# Reworking a Nanobody Against the Winged Helix Domain of a DprA Protein

The target is the DprA winged helix domain-containing protein from an Acidobacteriota bacterium: MRLALTPETGAESPGAQTASLFQEPSLSPHEKKIYKVLKADEAMHLDEIIEKLELELSSSEIFAAMFELELAGKVKQRPGKNFVRSFSLTCF

The starting binder is a nanobody: EVQLVESGGGLVQAGGSLGLSCSASGLTFSDYNNGWYRQAPGKQREFVARILTDGSINYADTVKGRFTISRDNAKNTVYLQMNSLKPEDTAVYYCSSLDYDFNKYWGQGTLVTVSS

Predicted structure:
């Protein structure tokens, strides 16, 4: 039996699970750069994220894009200003 | 103590205009990224507009050409001028500020209702 949907979390369950073919993330170019730098299984400290992107993006641009990723549920903040790609709960 | 206070929400007819304001105490807007977000009933909160510390401005595609964000540093106030309003612009609008240590600040929101 599949686990019931949790409507308060905004869970994406378009009749299938993970990465439904009709669920395309609409990431801005800056958000894509950040998402690509992050890892799904390891948190990365804010300072390292800034350092890896400082030749391409200002800190202000990095923070704006990280904020959007966090609001969209694609990035999660861990303790100590550490960030990881949201490890999808839609994969069962 | 940081406080963001939105004002200017209300009921407006489609095609009309409305100006929102966000005043801050406890922080200086020119030092931070500032933005407007909105949440319609039954939907996720979505980005509307932002102004970065260097003055760069971004808009969501759904509002480009109709909405204008601006910042008045002397009044420590961020504005959102909304023109050519549509019923789908109906939402609670939130002011946000993001400092250089990634601390996030939100106002309580102001309701904008656009009737057809």
């Amino acid at each position: 039996m599949r686990l019931a949907l949790t409507p308060e979390t905004g869970a994406e369950s378009p009749g299938a699970q993970t990465a439904s073919l009709f669920q395309e993330p609409s990431l801005s170019p800056h958000e894509k750069k950040i998402y690509k730098v992050l890892k799904a299984d390891e948190a990365m400290h804010l300072d390292e994220i800034i350092e890896k992107l400082e030749l391409e993006l200002s800190s202000s641009e990095i923070f704006a894009a990280m904020f959007e990723l966090e609001l969209a549920g694609k990035v999660k903040q861990r303790p100590g200003k550490n960030f990881v790609r949201s490890f999808s709960l839609t994969c069962f | 103590e940081v406080q963001l206070v939105e004002s200017g929400g209300g009921l407006v007819q489609a095609g009309g205009s409305l100006g929102l304001s966000c005043s801050a105490s406890g922080l200086t807007f020119s030092d931070y990224n500032n933005g407007w977000y909105r949440q319609a009933p039954g939907k996720q909160r979505e980005f509307v507009a932002r102004i970065l510390t260097d003055g760069s401005i971004n808009y969501a595609d759904t509002v480009k050409g109709r909405f204008t964000i601006s910042r008045d540093n002397a009044k420590n106030t961020v504005y959102l001028q909304m023109n050519s309003l549509k019923p789908e612009d109906t939402a609670v609008y939130y002011c946000s500020s993001l400092d250089y240590d990634f601390n996030k600040y939100w106002g309580q929101g102001t309701l904008v209702t656009v009737s057809s």

DprA proteins are best known for helping bacteria take up DNA by natural transformation. Every structure and binding effect described here is computed, not measured in a laboratory.

The site is a greasy patch ringed by charge. Target residues F63, M66, F67 and L71 lie on helices, with F83 on a strand beside them. Around them sit the acids E61, E68 and E70, the polar S59, S60 and Q77, and the basic K81. In the starting model, binder residues L98 and F102 cover the phenylalanines, while R50 and K104 form salt bridges with E68 and E70. N33 and T53 hydrogen-bond to S60, and framework residues Y37, F47 and W106 fill in the edge.

1. What happens if L98, a CDR3 residue resting on the target's F63 and F67, is swapped for its isomer in L98I? The mutant is predicted to bind about as tightly as the starting design, which remains the parent sequence. I98 touches the same two phenylalanines. The likely reason is that the two side chains are equally greasy and nearly equal in size.

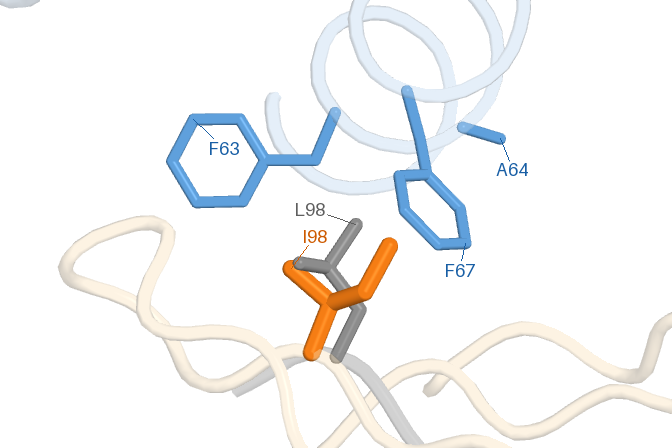
L98I beside target residues F63, A64 and F67, with the old side chain in gray, the new one in orange and the target's residues in blue. Dashes in these pictures mark polar contacts in a single prediction; only those that persist from model to model count as bonds in the text.

2. What if L98I is joined by a CDR1 mutation, giving N33V/L98I? This mutant is predicted to bind much more tightly, and it becomes the parent sequence. N33 makes two hydrogen bonds to the target's S60, one of them to its backbone; V33 gives up both and only rests against S60. Since L98I alone changes little, most of the gain probably traces to N33V. One inference is that the polar asparagine paid more to leave water than its hydrogen bonds returned.

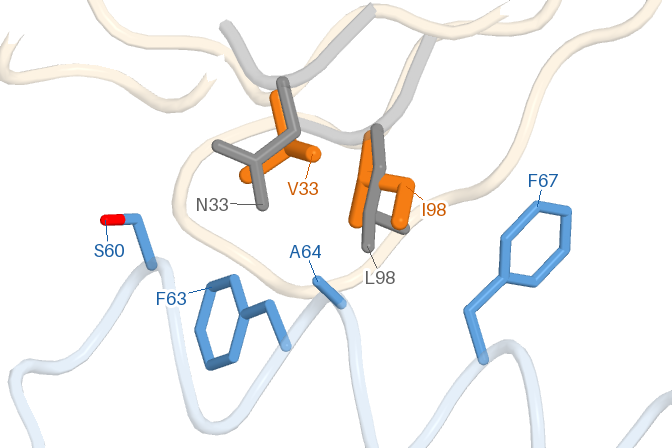
N33V and L98I, shown with target residues S60, F63, A64 and F67.

3. Does the CDR3 lysine at 104 matter, or will a small polar residue do, as in K104S? The mutant is predicted to bind far more weakly, so the parent sequence stands. K104 lies along the target's F67, pairs with E70 and hydrogen-bonds to Q77. With S104 the model no longer settles on a reliable placement, so there are no new contacts to read. Serine has no charge to offer E70, which probably accounts for much of the loss.

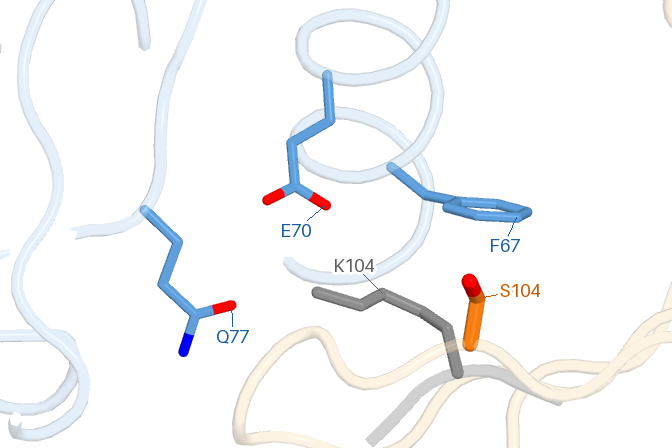
K104S laid onto the earlier design's pose, near target residues F67, E70 and Q77.

4. Can two contact residues become more polar together, in T53Q/F102H? Binding is predicted to be far weaker, and the parent sequence is kept. T53, in CDR2, hydrogen-bonds to the target's S60. F102, in CDR3, is buried among F63, M66, F67, E70 and F83. The model loses its confident fit, and this pair alone cannot say which mutation does the harm. Putting a more polar ring into a greasy pocket is a plausible contributor.

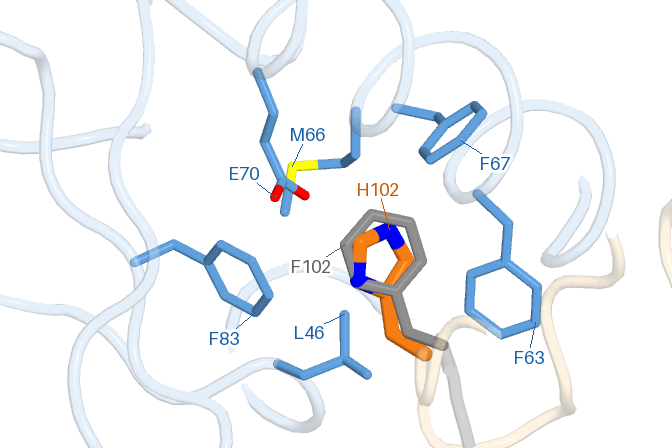
F102H among target residues L46, F63, M66, F67, E70 and F83.

5. What does the negative charge at CDR3 position 99 contribute, if D99N removes it? The mutant is predicted to bind more weakly, and the parent sequence does not change. Both D99 and N99 make only marginal contact with the target's F63. The visible difference is next door but one, where D101 loses its backbone hydrogen bond to K81 and merely rests against that lysine. That may be part of the cost, though the contacts do not settle it.

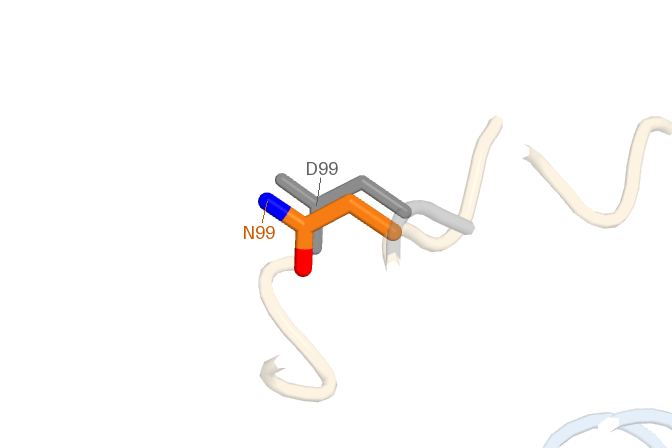
D99N in CDR3, with no target residue close enough to be drawn.

6. Would a smaller greasy side chain serve at the center of the site, as in F102V? The prediction is much weaker binding, leaving the parent sequence in place. F102 reaches the target's F63, M66, F67, E70 and F83, whereas the V102 model has no dependable position at the site. Valine is hydrophobic too, so the likely problem is size: it is too small to fill the space a phenyl ring occupies.

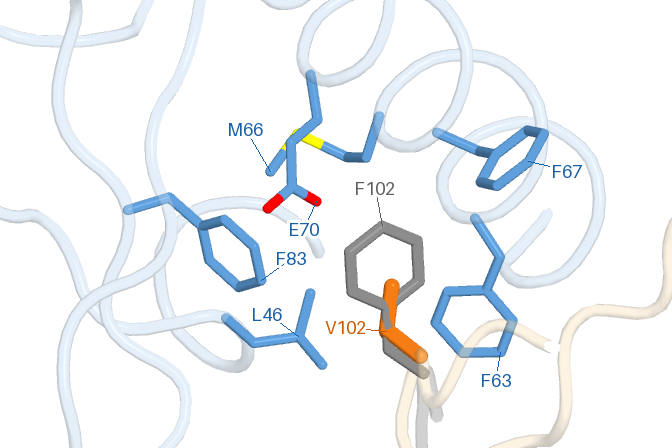
F102V with target residues L46, F63, M66, F67, E70 and F83.

7. Is the tyrosine at CDR3 position 100 useful, or can Y100S trim it away? The mutant is predicted to bind more tightly and becomes the new parent sequence. Neither Y100 nor S100 does more than graze the target's F63, so little contact was there to lose. The listed contacts do not explain why binding should improve.

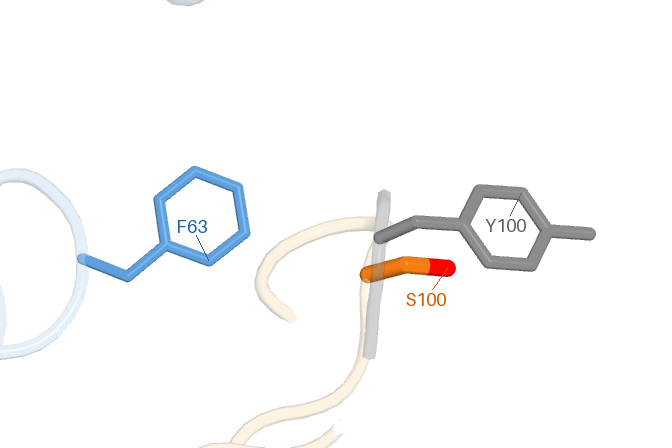
Y100S near target residue F63.

8. At position 104, does it matter which basic residue is present, as K104R asks? This mutant, too, is predicted to bind more tightly, and it takes over as the parent sequence. R104 repeats all the lysine's interactions: contact with the target's F67, a salt bridge with E70 and a hydrogen bond to Q77. The gain may come from arginine's larger, more spread-out charged group, which suits a spot offering both an acid and a polar partner.

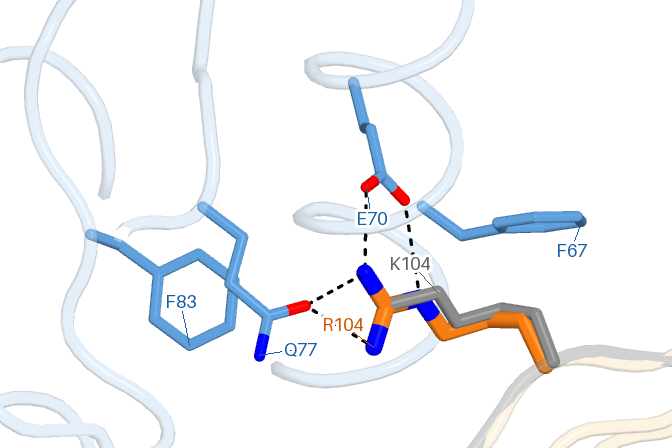
K104R with target residues F67, E70, Q77 and F83.

9. What if two neighboring CDR3 residues change at once, in D101N/F102A? The mutant is predicted to bind far more weakly, and the parent sequence holds. D101 supplies a backbone hydrogen bond to the target's K81, while F102 covers L46, F63, M66, F67 and F83. Neither set of contacts survives in a trustworthy model. The pair does not separate the two effects, but alanine leaves most of the phenylalanine's volume empty, which fits the loss seen with F102V.

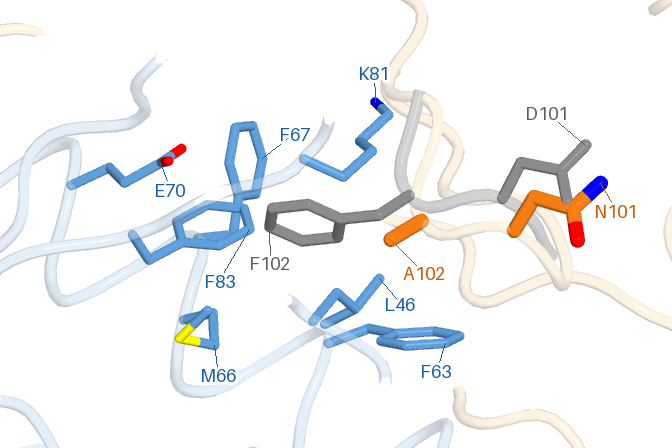
D101N and F102A with target residues L46, F63, M66, F67, E70, K81 and F83.

10. Can D101 be lengthened while keeping its charge, as in D101E? Predicted binding is essentially unchanged, so the parent sequence stays as it is. The hydrogen bond to the target's K81 comes from the binder's backbone, and it is still present with E101. That probably explains why one extra carbon in the side chain makes so little difference.

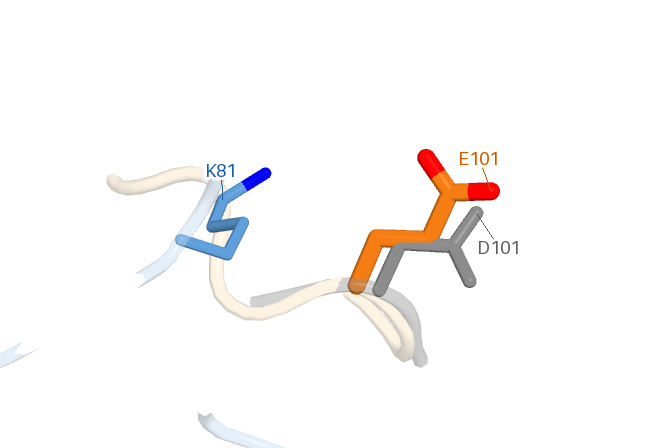
D101E beside target residue K81.

11. Could the CDR2 residue L52, which lies against the target's E61, be replaced by a polar ring in L52H? The mutant is predicted to bind much more weakly, and the parent sequence is retained. No convincing placement emerges for H52. The leucine has only one listed contact, so the contacts do not explain so large a drop. Histidine's greater polarity may suit this position poorly.

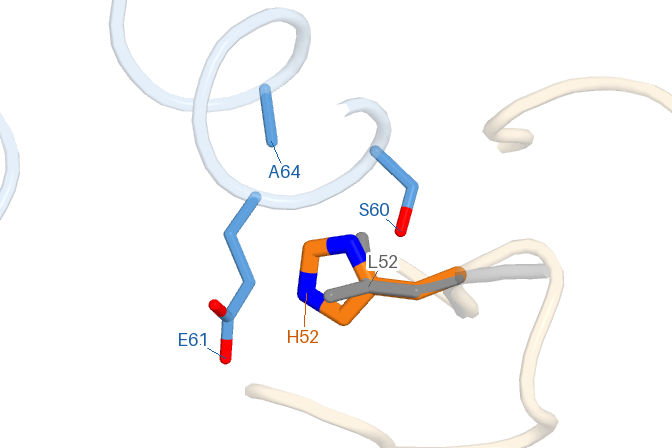
L52H laid onto the earlier design's pose, near target residues S60, E61 and A64.

12. What happens when lysine returns at 104 alongside the earlier change at 99, in D99N/R104K? Binding is predicted to be weaker, and the parent sequence is unchanged. K104 recovers the same contacts with the target's F67, E70 and Q77, and N99 still only skims F63. Both halves agree with earlier results, where D99N weakened binding and arginine outdid lysine. How the loss divides between them is unknown.

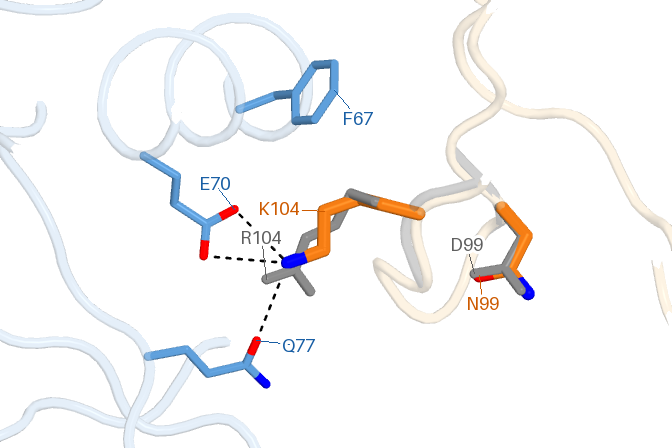
D99N and R104K, with the old binder laid onto the new pose, near target residues F67, E70 and Q77.

13. Would leucine, larger than valine and still greasy, be enough at 102, as F102L tests? The mutant is predicted to bind far more weakly, so the parent sequence remains. The contacts of F102 with the target's L46, F63, M66, F67 and F83 have no reliable counterpart in the L102 model. Leucine lacks the flat aromatic ring, and that is probably what this cluster misses.

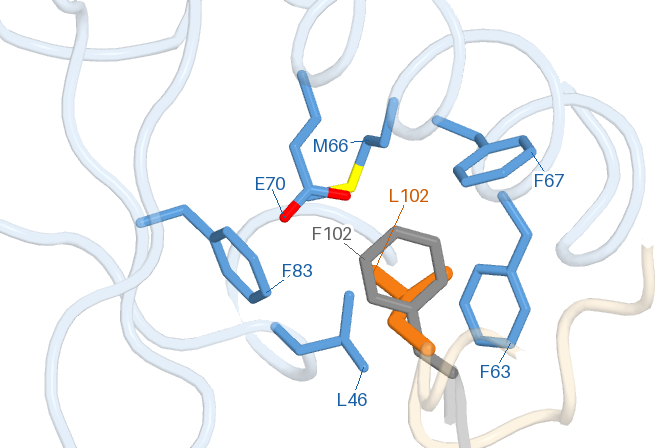
F102L laid onto the earlier design's pose, among target residues L46, F63, M66, F67, E70 and F83.

14. Position 98 accepts either leucine or isoleucine, but does it accept proline, in I98P? Binding is predicted to be much weaker, and the parent sequence carries on. I98 rests on the target's F63 and F67, and with P98 the model cannot place the binder with confidence. Proline's ring makes the backbone rigid, so it may disturb the shape of the loop as well as the contact.

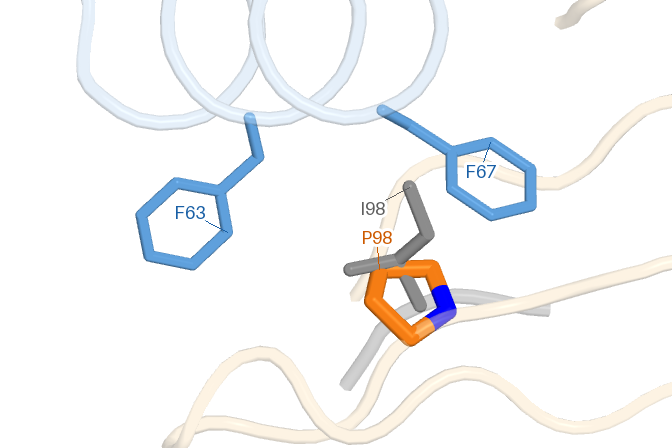
I98P laid onto the earlier design's pose, near target residues F63 and F67.

15. Can a large aromatic residue stand in for the arginine, as in R104W? The mutant is predicted to bind far more weakly, and the parent sequence is kept. W104 does touch the target's F67 and E70, but the salt bridge with E70 and the hydrogen bond to Q77 are gone. Contact alone seems not to replace the positive charge.

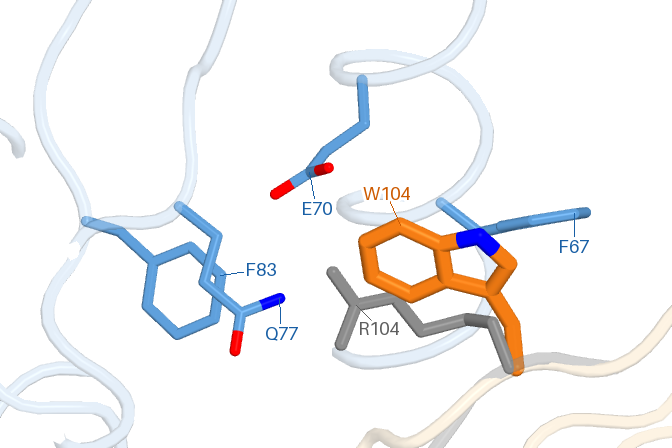
R104W with target residues F67, E70, Q77 and F83.

16. Finally, what if CDR1 and CDR2 both turn more polar, in Y32Q/L52R? The prediction is much weaker binding, and the parent sequence is not replaced. Y32 lies over the target's S59, S60 and F63, and L52 lies against E61. Neither replacement has a dependable position. L52H failed at the same site, so L52R may carry part of the loss, even though its positive charge might have been expected to suit E61. The share due to Y32Q is unresolved.

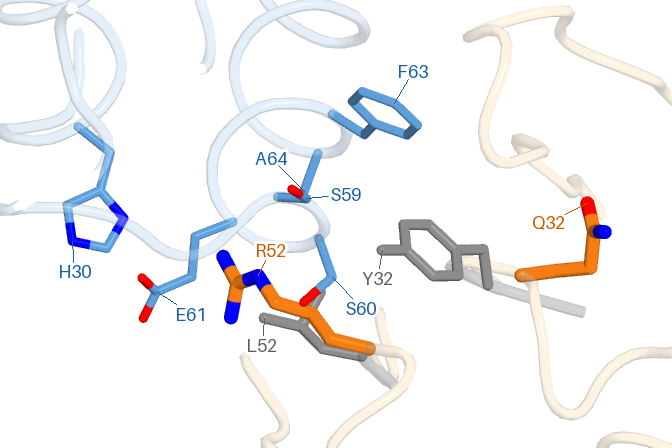
Y32Q and L52R laid onto the earlier design's pose, near target residues H30, S59, S60, E61, F63 and A64.

The best design overall is the parent sequence left by K104R, which carries N33V, L98I, Y100S and K104R. It is predicted to bind much more tightly than the starting nanobody: EVQLVESGGGLVQAGGSLGLSCSASGLTFSDYVNGWYRQAPGKQREFVARILTDGSINYADTVKGRFTISRDNAKNTVYLQMNSLKPEDTAVYYCSSIDSDFNRYWGQGTLVTVSS

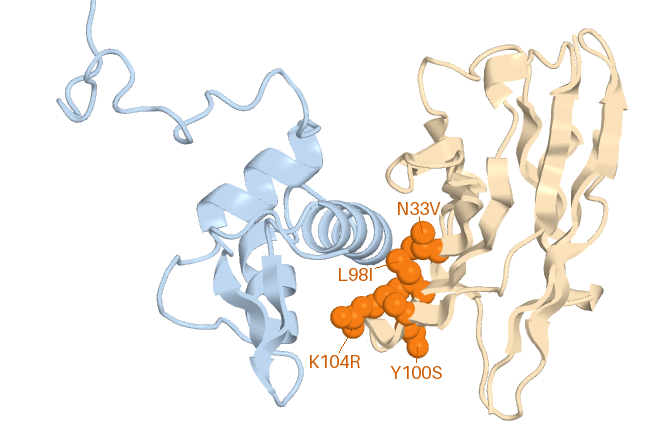
The whole final complex, with the target in pale blue, the binder in pale orange and the side chains that differ from the start as orange spheres.

What does this target want from a binder? Above all, the predictions favor a phenylalanine at 102, set among L46, F63, M66, F67 and F83. Valine and leucine each fail there alone, and histidine and alanine fail in pairs. Beside it, position 98 calls for a branched greasy side chain: leucine and isoleucine are nearly interchangeable, while proline is to be avoided.

Position 104 needs a positive charge facing E70 and Q77, with arginine favored over lysine. Serine and tryptophan both lose heavily. At 33, the small greasy valine is favored over asparagine, a reminder that more hydrogen bonds need not mean tighter predicted binding.

At 52, leucine is the choice to keep, since histidine fails alone and arginine fails in a pair. Position 101 tolerates aspartate or glutamate, as its bond to K81 comes from the backbone. Aspartate is preferred to asparagine at 99, and serine to tyrosine at 100, though contacts explain neither preference well. Y32 and T53 changed only alongside other residues, so keeping them is the cautious choice. R50, Y37 and W106 were never varied; their modelled contacts, including the R50 salt bridge with E68, are reasons to leave them alone, not proof that they are optimal.